# Interface changes in a minibinder against SufE

The binder covers a patch of the cysteine desulfuration protein SufE from Chitinophagaceae that has two chemically different parts. One is a helical face where phenylalanines lie among arginines and lysines. The other is a mostly polar region where serine-containing loops meet the start of another helix. The binder, a 92-residue minibinder, reaches this surface through two helices and the loops beside them.

Target sequence: MHLNKVQDKIIEEFESIIDQVKGKFRYFRHFAKLGTSLPETTTVERTDDKMIKLTRSKVWLDAAYKDGKVYYAGDSDSSIIKGILMLYIKVFSGRTPKEIIDSDVYFTHEISLHNYLPPDRRSELSSVLQRMRAFAARFKISNLNADDSNVSLAV

Starting binder sequence: MKRTKRVTIPSDLDRSGLEDTVTGWVTFENKTMSLRLLSSNGTELNYTSEDFELSEEDVAEIEELMSNESGKLTLKVLLEFLGYEAQISEIQ

Predicted complex (target, then binder):
């Protein structure tokens, strides 16, 4: 399934429940609940080398390259940020580096994140996205110039 | 009618301090909600449904959620709205 079809499915699922998530509290609760569900992604250890320094929240992110595809694992101490991170992982995990680097992430606008989240939260999510793309770029370069056998991640 | 639930939060609510136990009281009265937090270090914080930008419908829904297993996540979201990252240990 193309990653844009994954984004479109996220948007369609959100639109199907839009009356249940009206208002800032209900919107936040919905995405916080996504962060507590059993995601496909693996556990990531909360170690400093995996931490993305953000203004308000802590995010831990790691990635592995396997069979030409990138797989992400992540966590956050914010339930809202963790919920959105799980959606980013759903869109990007199992994609080639090129697909990730060349993609446009538009589902966040279509689910009204810019209307509900304050600027510091939006900046935090942008930093997470940039780190995910940076992982993909590193794997693309490493795969062109070296053996790909030494990447490991719990997936 | 006034209804009050006691909560225990073993995580650090004071971003500059040591981890402390926080006792809280969530009170529902006249379609409003209030939250009182008391840290073991003596710091007291008080909030109302206006501080959370809650409608009367939202308050009614929160009261219902606090009566079941969804109460911990609900309170965590409210605390995150105020800028606190906390785990909820117990709601009575």

All structures and binding outcomes described here are computed predictions, not measurements.

In the starting model, binder residues Leu54, Ile62, Thr74, Val77 and Leu78 gather around target Phe25. Binder helix 1 also faces target Arg26 and Arg29, while helix 2 extends toward target Ser78 and Ser79. Each trial is made from, and compared with, the current lead, which at first is the starting design. All changes are in the binder.

## 1. E80Q

Binder Glu80, in helix 2, hydrogen bonds to target Ser78 and Ser79 and to the backbone of Ser79 and Ile80, while its own backbone bonds to target Arg56. E80Q replaces its carboxylate with a neutral amide.

The variant's predicted affinity for the target decreases sharply, and the starting design remains the current lead. The binder can no longer be placed reliably, so no contacts can be assigned to Gln80. Because glutamine is nearly the same size, the likely cause is chemical: a carboxylate accepts hydrogen bonds through both oxygens, and its charge suits the exposed backbone NH groups at the start of a helix.

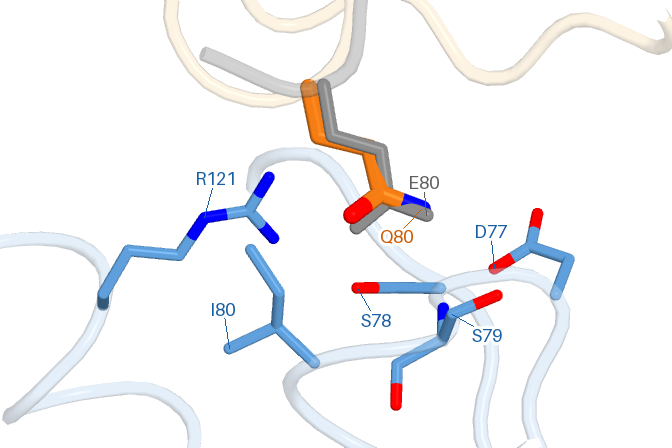
E80Q is shown with the old side chain in gray, the new one in orange, and target Asp77, Ser78, Ser79, Ile80 and Arg121 in blue. Only one of the repeated predictions is pictured each time, with dashes for its possible hydrogen bonds; the discussion ignores those that don't recur across predictions.

## 2. E61L and E85N

This trial replaces two acidic residues. Binder Glu61, in helix 1, forms salt bridges with target Arg26 and Arg29. Binder Glu85, in a loop, rests against target Asp77 and Ser78 and pairs with Arg121.

The variant is expected to gain affinity for the target, and it becomes the current lead with both changes. Leu61 only grazes target Phe25 and Arg26. Asn85 stays against target Asp77 and Ser78 and adds a hydrogen bond to the backbone of Arg56, while binder Leu73 now reaches target Thr36. The lost salt bridges may have been worth little, as is common for solvent-exposed ion pairs, but neither change can be credited alone.

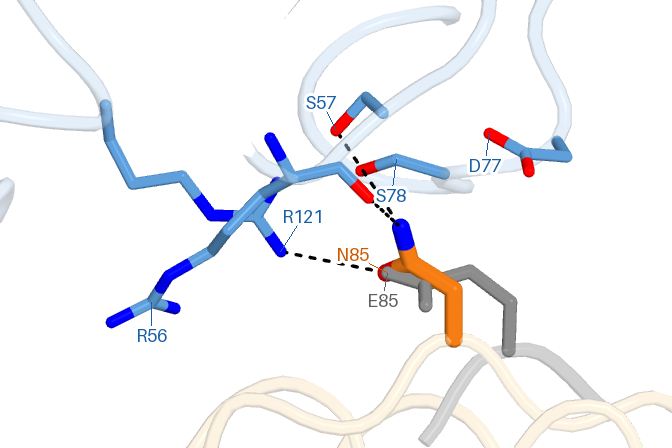
E85N is shown with target Arg56, Ser57, Asp77, Ser78 and Arg121.

## 3. E80A

In the current lead, binder Glu80 hydrogen bonds to the target segment from Ser78 to Ile80 and also pairs with target Arg121. E80A cuts the side chain back to a methyl group.

Predicted affinity is greatly diminished versus the current lead, and Glu80 stays. The model again gives no dependable binding arrangement. With both a similarly sized amide and a small nonpolar residue faring badly, the site appears to need the carboxylate itself.

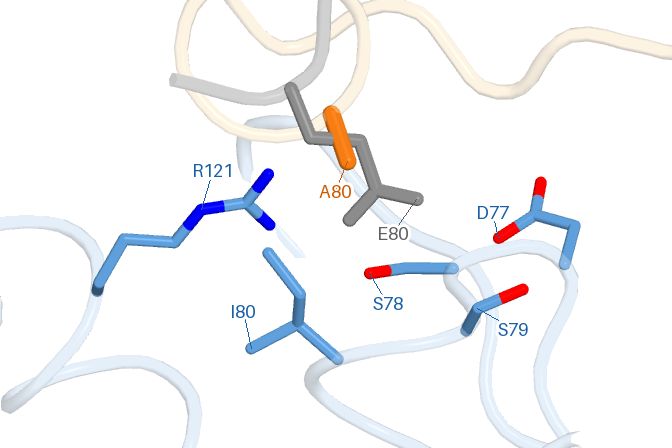
E80A is shown with target Asp77, Ser78, Ser79, Ile80 and Arg121.

## 4. E57N

Binder Glu57, in helix 1, makes only glancing contact with target Arg26. E57N shortens the side chain and removes its charge.

Predicted binding stays put with E57N, and the change is not carried forward. Asn57 is just as marginally in touch with Arg26, which suggests that the glutamate gains little from being near this opposite charge.

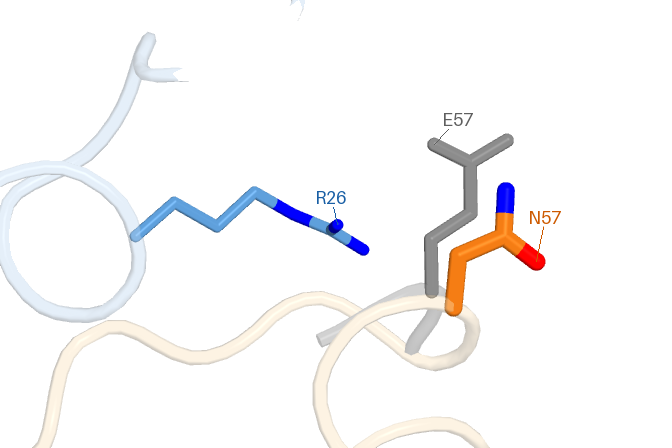
E57N is shown with target Arg26.

## 5. K76H

Binder Lys76, in helix 2, hydrogen bonds to the backbone of target Asp77 and lies against Ser79. K76H substitutes a shorter, largely neutral side chain with a polar ring.

By prediction, the variant probably binds about as strongly as the current lead, which is kept. His76 gives up the bond to Asp77 and instead bonds to the side chain and backbone of target Ser79. One polar arrangement seems to compensate for the other.

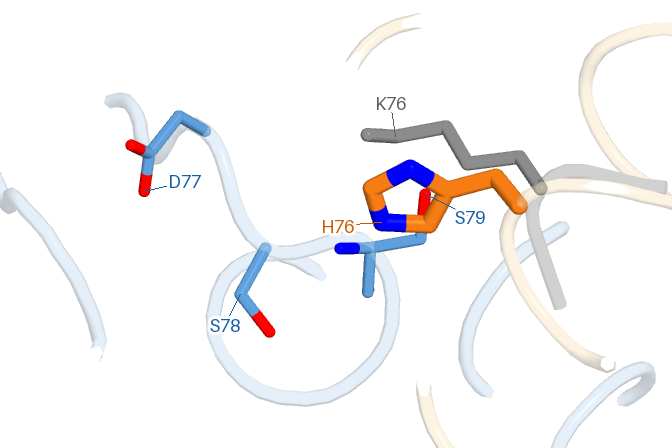
K76H is shown with target Asp77, Ser78 and Ser79.

## 6. T74Y

Binder Thr74, in helix 2, sits against target Phe25. T74Y replaces this small, branched residue with a large aromatic one.

The variant's modelled affinity for the target decreases by a large margin, and the change is dropped. Tyr74 contacts target Arg29 instead of Phe25, and binder Leu65 loses its own contact with Arg29. The ring probably cannot fit in the space beside Phe25 and disturbs the neighboring packing as it turns elsewhere.

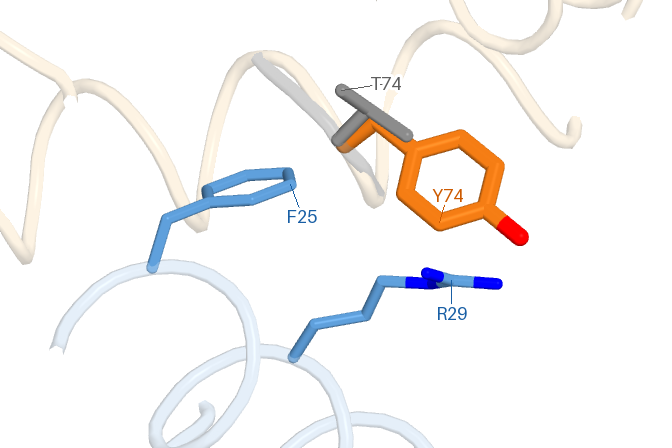
T74Y is shown with target Phe25 and Arg29.

## 7. I62R

Binder Ile62 meets target Phe25 from helix 1. I62R puts a long, positively charged side chain in its place.

The variant is predicted to lose affinity for the target, so Ile62 is retained. Arg62 makes no lasting contact with the target. The likely cost is the loss of nonpolar cover over Phe25, and a positive charge may also be unwelcome near this arginine-rich helix.

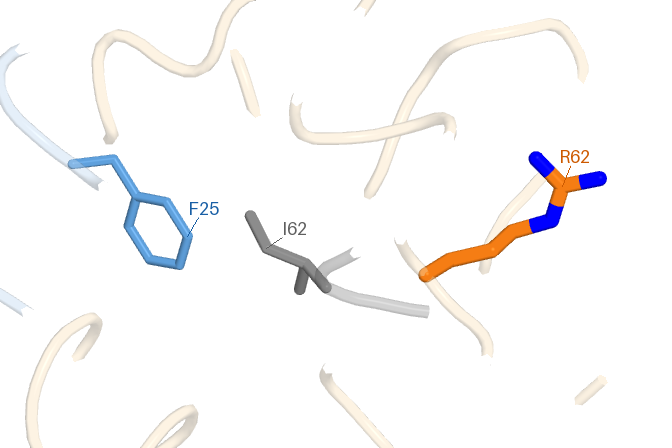
I62R is shown with target Phe25.

## 8. L65D

Binder Leu65, in helix 1, leans on target Arg29. L65D exchanges its hydrocarbon side chain for a short acidic one.

Computed affinity is improved, and the variant becomes the current lead, carrying E61L, L65D and E85N. Asp65 forms a salt bridge with Arg29. In addition, binder Asp58 now contacts target Phe25, and binder Leu61 settles against Arg29. The gain plausibly comes from matching both parts of the arginine, with a carboxylate for its charged tip and a leucine alongside its chain.

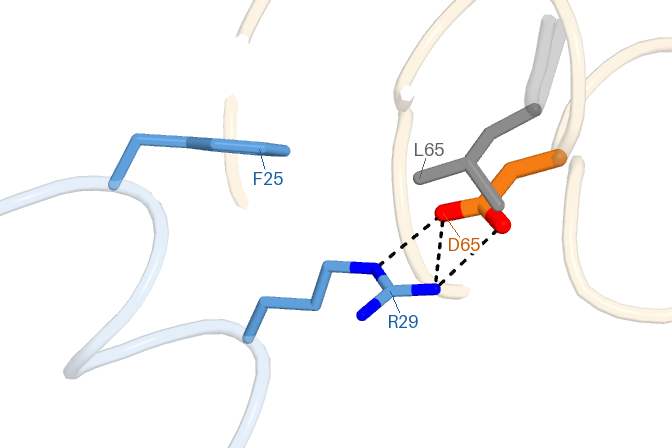
L65D is shown with target Phe25 and Arg29.

## 9. E57R and K76R

This trial places an arginine in each binder helix. Glu57 lies at the fringe of target Arg26, and Lys76 bonds to the backbone of target Asp77 and touches Ser79.

With both changes, modelled binding stays about level, and neither is adopted. Arg57 lies against Arg26, bringing like charges together. Arg76 keeps the bond to Asp77 but not the contact with Ser79, and binder Thr74 loses touch with target Phe25. Both positions appear tolerant, although opposing effects could be cancelling. The result also hints that the earlier T74Y penalty owes more to bulk than to the lost Phe25 contact.

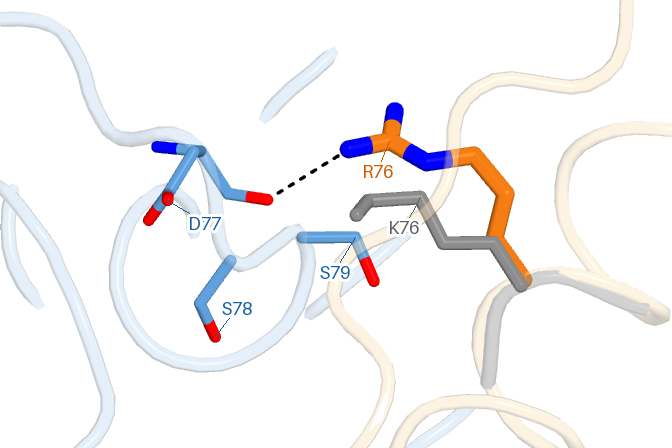
K76R is shown with target Asp77, Ser78 and Ser79.

## 10. D58P and F81Y

Binder Asp58, in helix 1, touches target Phe25 and forms a salt bridge with Arg26. Binder Phe81, in helix 2, lies against target Lys24 and Phe28. The first becomes proline, and the second gains a hydroxyl group.

The models indicate that the variant probably binds less strongly, and the current lead stands. Pro58 has no salt bridge and only skims Phe25. Tyr81 keeps the same partners as phenylalanine, and binder Glu80 gains a hydrogen bond to the backbone of target Ile80. The lost ion pair and proline's tendency to disturb helices make D58P a plausible cause, but a penalty from the tyrosine cannot be excluded.

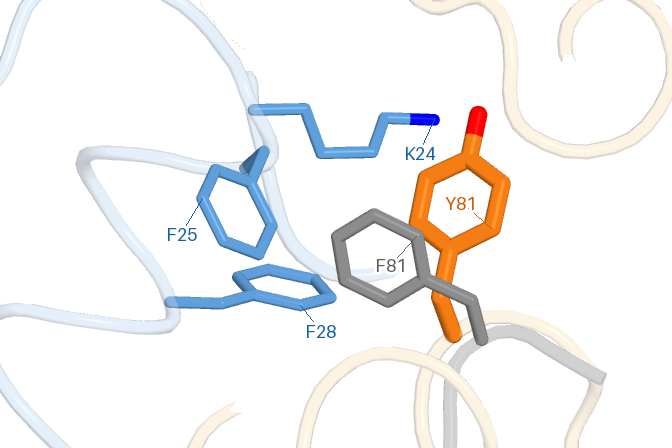
F81Y is shown with target Lys24, Phe25 and Phe28.

## 11. N85R

In the current lead, binder loop residue Asn85 hydrogen bonds to target Asp77 and to the backbone of Arg56. N85R makes it longer and positively charged.

The variant's predicted affinity for the target is maintained, and Asn85 stays. Arg85 forms a salt bridge with Asp77, but the bond to Arg56 disappears, as does the salt bridge between binder Glu80 and target Arg121. These gains and losses seem to balance.

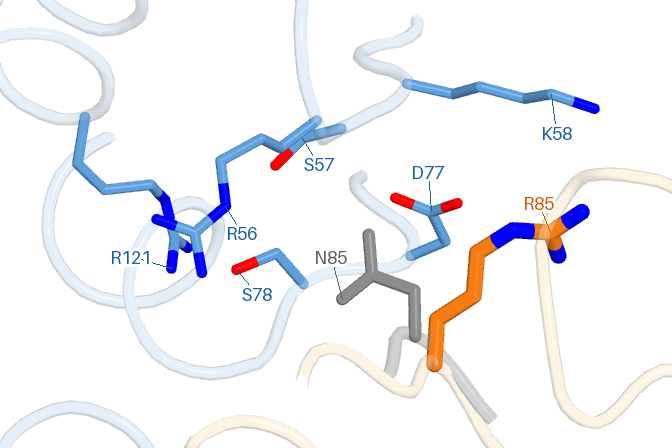
N85R is shown with target Arg56, Ser57, Lys58, Asp77, Ser78 and Arg121.

## 12. K72A

Binder Lys72 is in helix 2 and has no persistent partner on the target. K72A removes its charge and most of its length.

The variant is expected to keep the affinity of the current lead and does not replace it. Ala72 does not engage the target either, and since alanine suits a helix, the change probably leaves the interface undisturbed.

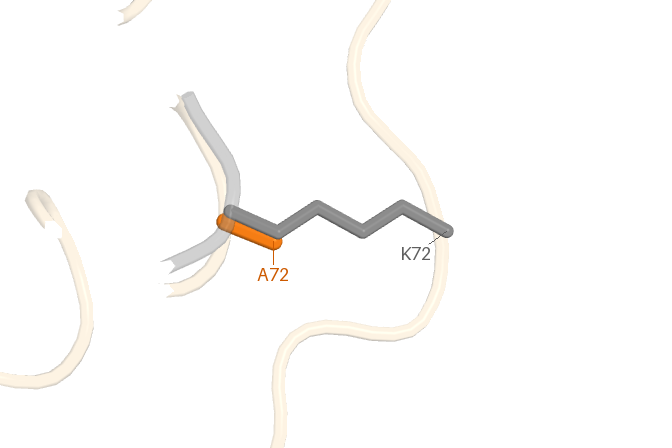
K72A is shown with no target residue close enough to be drawn.

## 13. S70Q

Binder Ser70, in helix 2, just brushes target Lys33. S70Q supplies a longer polar side chain.

Predicted affinity is retained at about the same level, and the current lead is unchanged. Despite its reach, Gln70 makes no firmer contact with Lys33, consistent with a position on the rim of the interface.

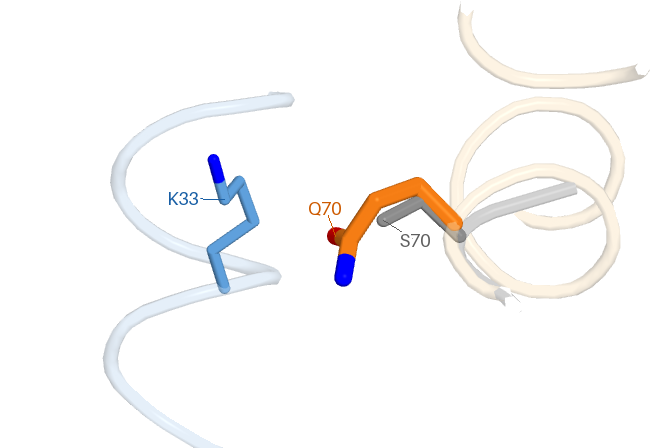
S70Q is shown with target Lys33.

## 14. K76H

K76H is now made in a lead that contains Asp65. Binder Lys76 still bonds to the backbone of target Asp77 and rests on Ser79.

Computed binding stays put, and lysine is kept. His76 remains against Ser79 and hydrogen bonds to its backbone instead of that of Asp77, while binder Glu80 gains a bond to the backbone of target Ile80. The similar result in both backgrounds suggests that either backbone partner serves about equally well.

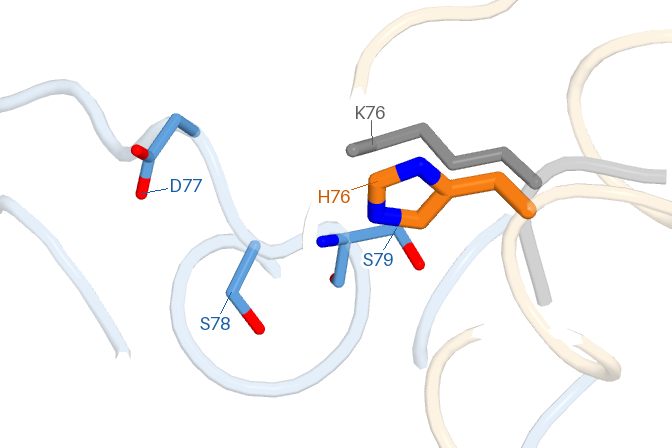
K76H is shown beside target Asp77, Ser78 and Ser79.

## 15. F81M

Binder Phe81 contacts target Lys24 and Phe28 from helix 2. F81M replaces its rigid ring with a flexible, still nonpolar chain.

According to the prediction, the variant probably binds more strongly, and it becomes the current lead. Met81 keeps both partners and also reaches target Phe25, and binder Glu80 gains a hydrogen bond to the backbone of target Ile80. That bond also appears in trials 10 and 14 without an improvement, so the likelier explanation is that methionine fits more closely against the two target phenylalanines.

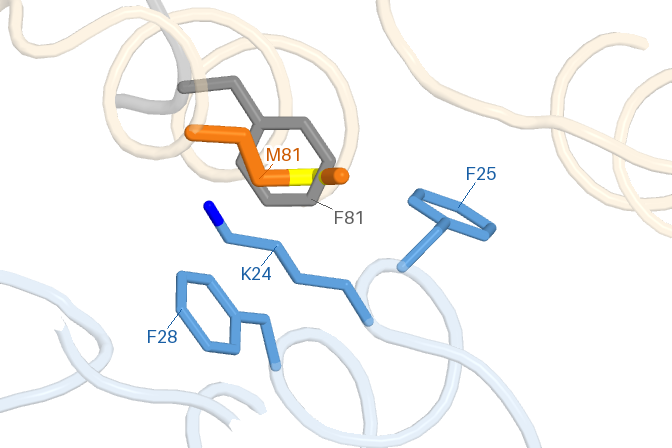
F81M is shown with target Lys24, Phe25 and Phe28.

## Final design

The best design overall carries E61L, L65D, F81M and E85N. It is predicted to bind far better than the starting design, and its interface is modelled with confidence.

Final binder sequence: MKRTKRVTIPSDLDRSGLEDTVTGWVTFENKTMSLRLLSSNGTELNYTSEDFELSEEDVALIEEDMSNESGKLTLKVLLEMLGYNAQISEIQ

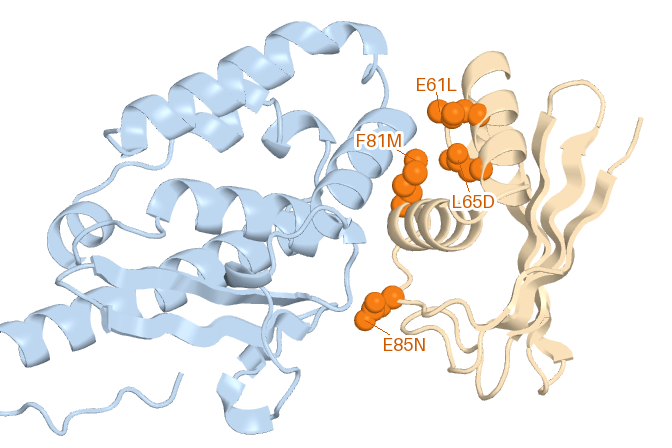
The final complex is shown with the target in pale blue, the binder in pale orange, and the side chains that differ from the start as orange spheres.

## What the predictions favor

At the target's polar region, the predictions favor a glutamate at binder position 80, accepting hydrogen bonds from the segment between target Ser78 and Ile80. Both neutral replacements are very costly. Its salt bridge with target Arg121 seems less essential, since the N85R variant lacks it with little net effect.

On the helical face, they favor close, mostly nonpolar packing around target Phe25, supplied by binder Leu54, Ile62, Thr74, Val77, Leu78 and Met81. Val77 and Met81 also cover target Phe28, and binder Leu73 extends the contact to target Ala32, Lys33 and Thr36. Methionine is preferred to phenylalanine at position 81. Beside this core, binder Asp58 and Asp65 pair with target Arg26 and Arg29, respectively. Binder Leu61 and Asn85 are favored together, though their separate contributions are unknown.

Binder positions 57, 70, 72 and 76 tolerate the changes tried without predicted gain, as does position 85 when asparagine becomes arginine. The predictions argue against removing the carboxylate at 80, placing a bulky ring at 74, putting arginine in place of the nonpolar residue at 62, or combining proline at 58 with tyrosine at 81.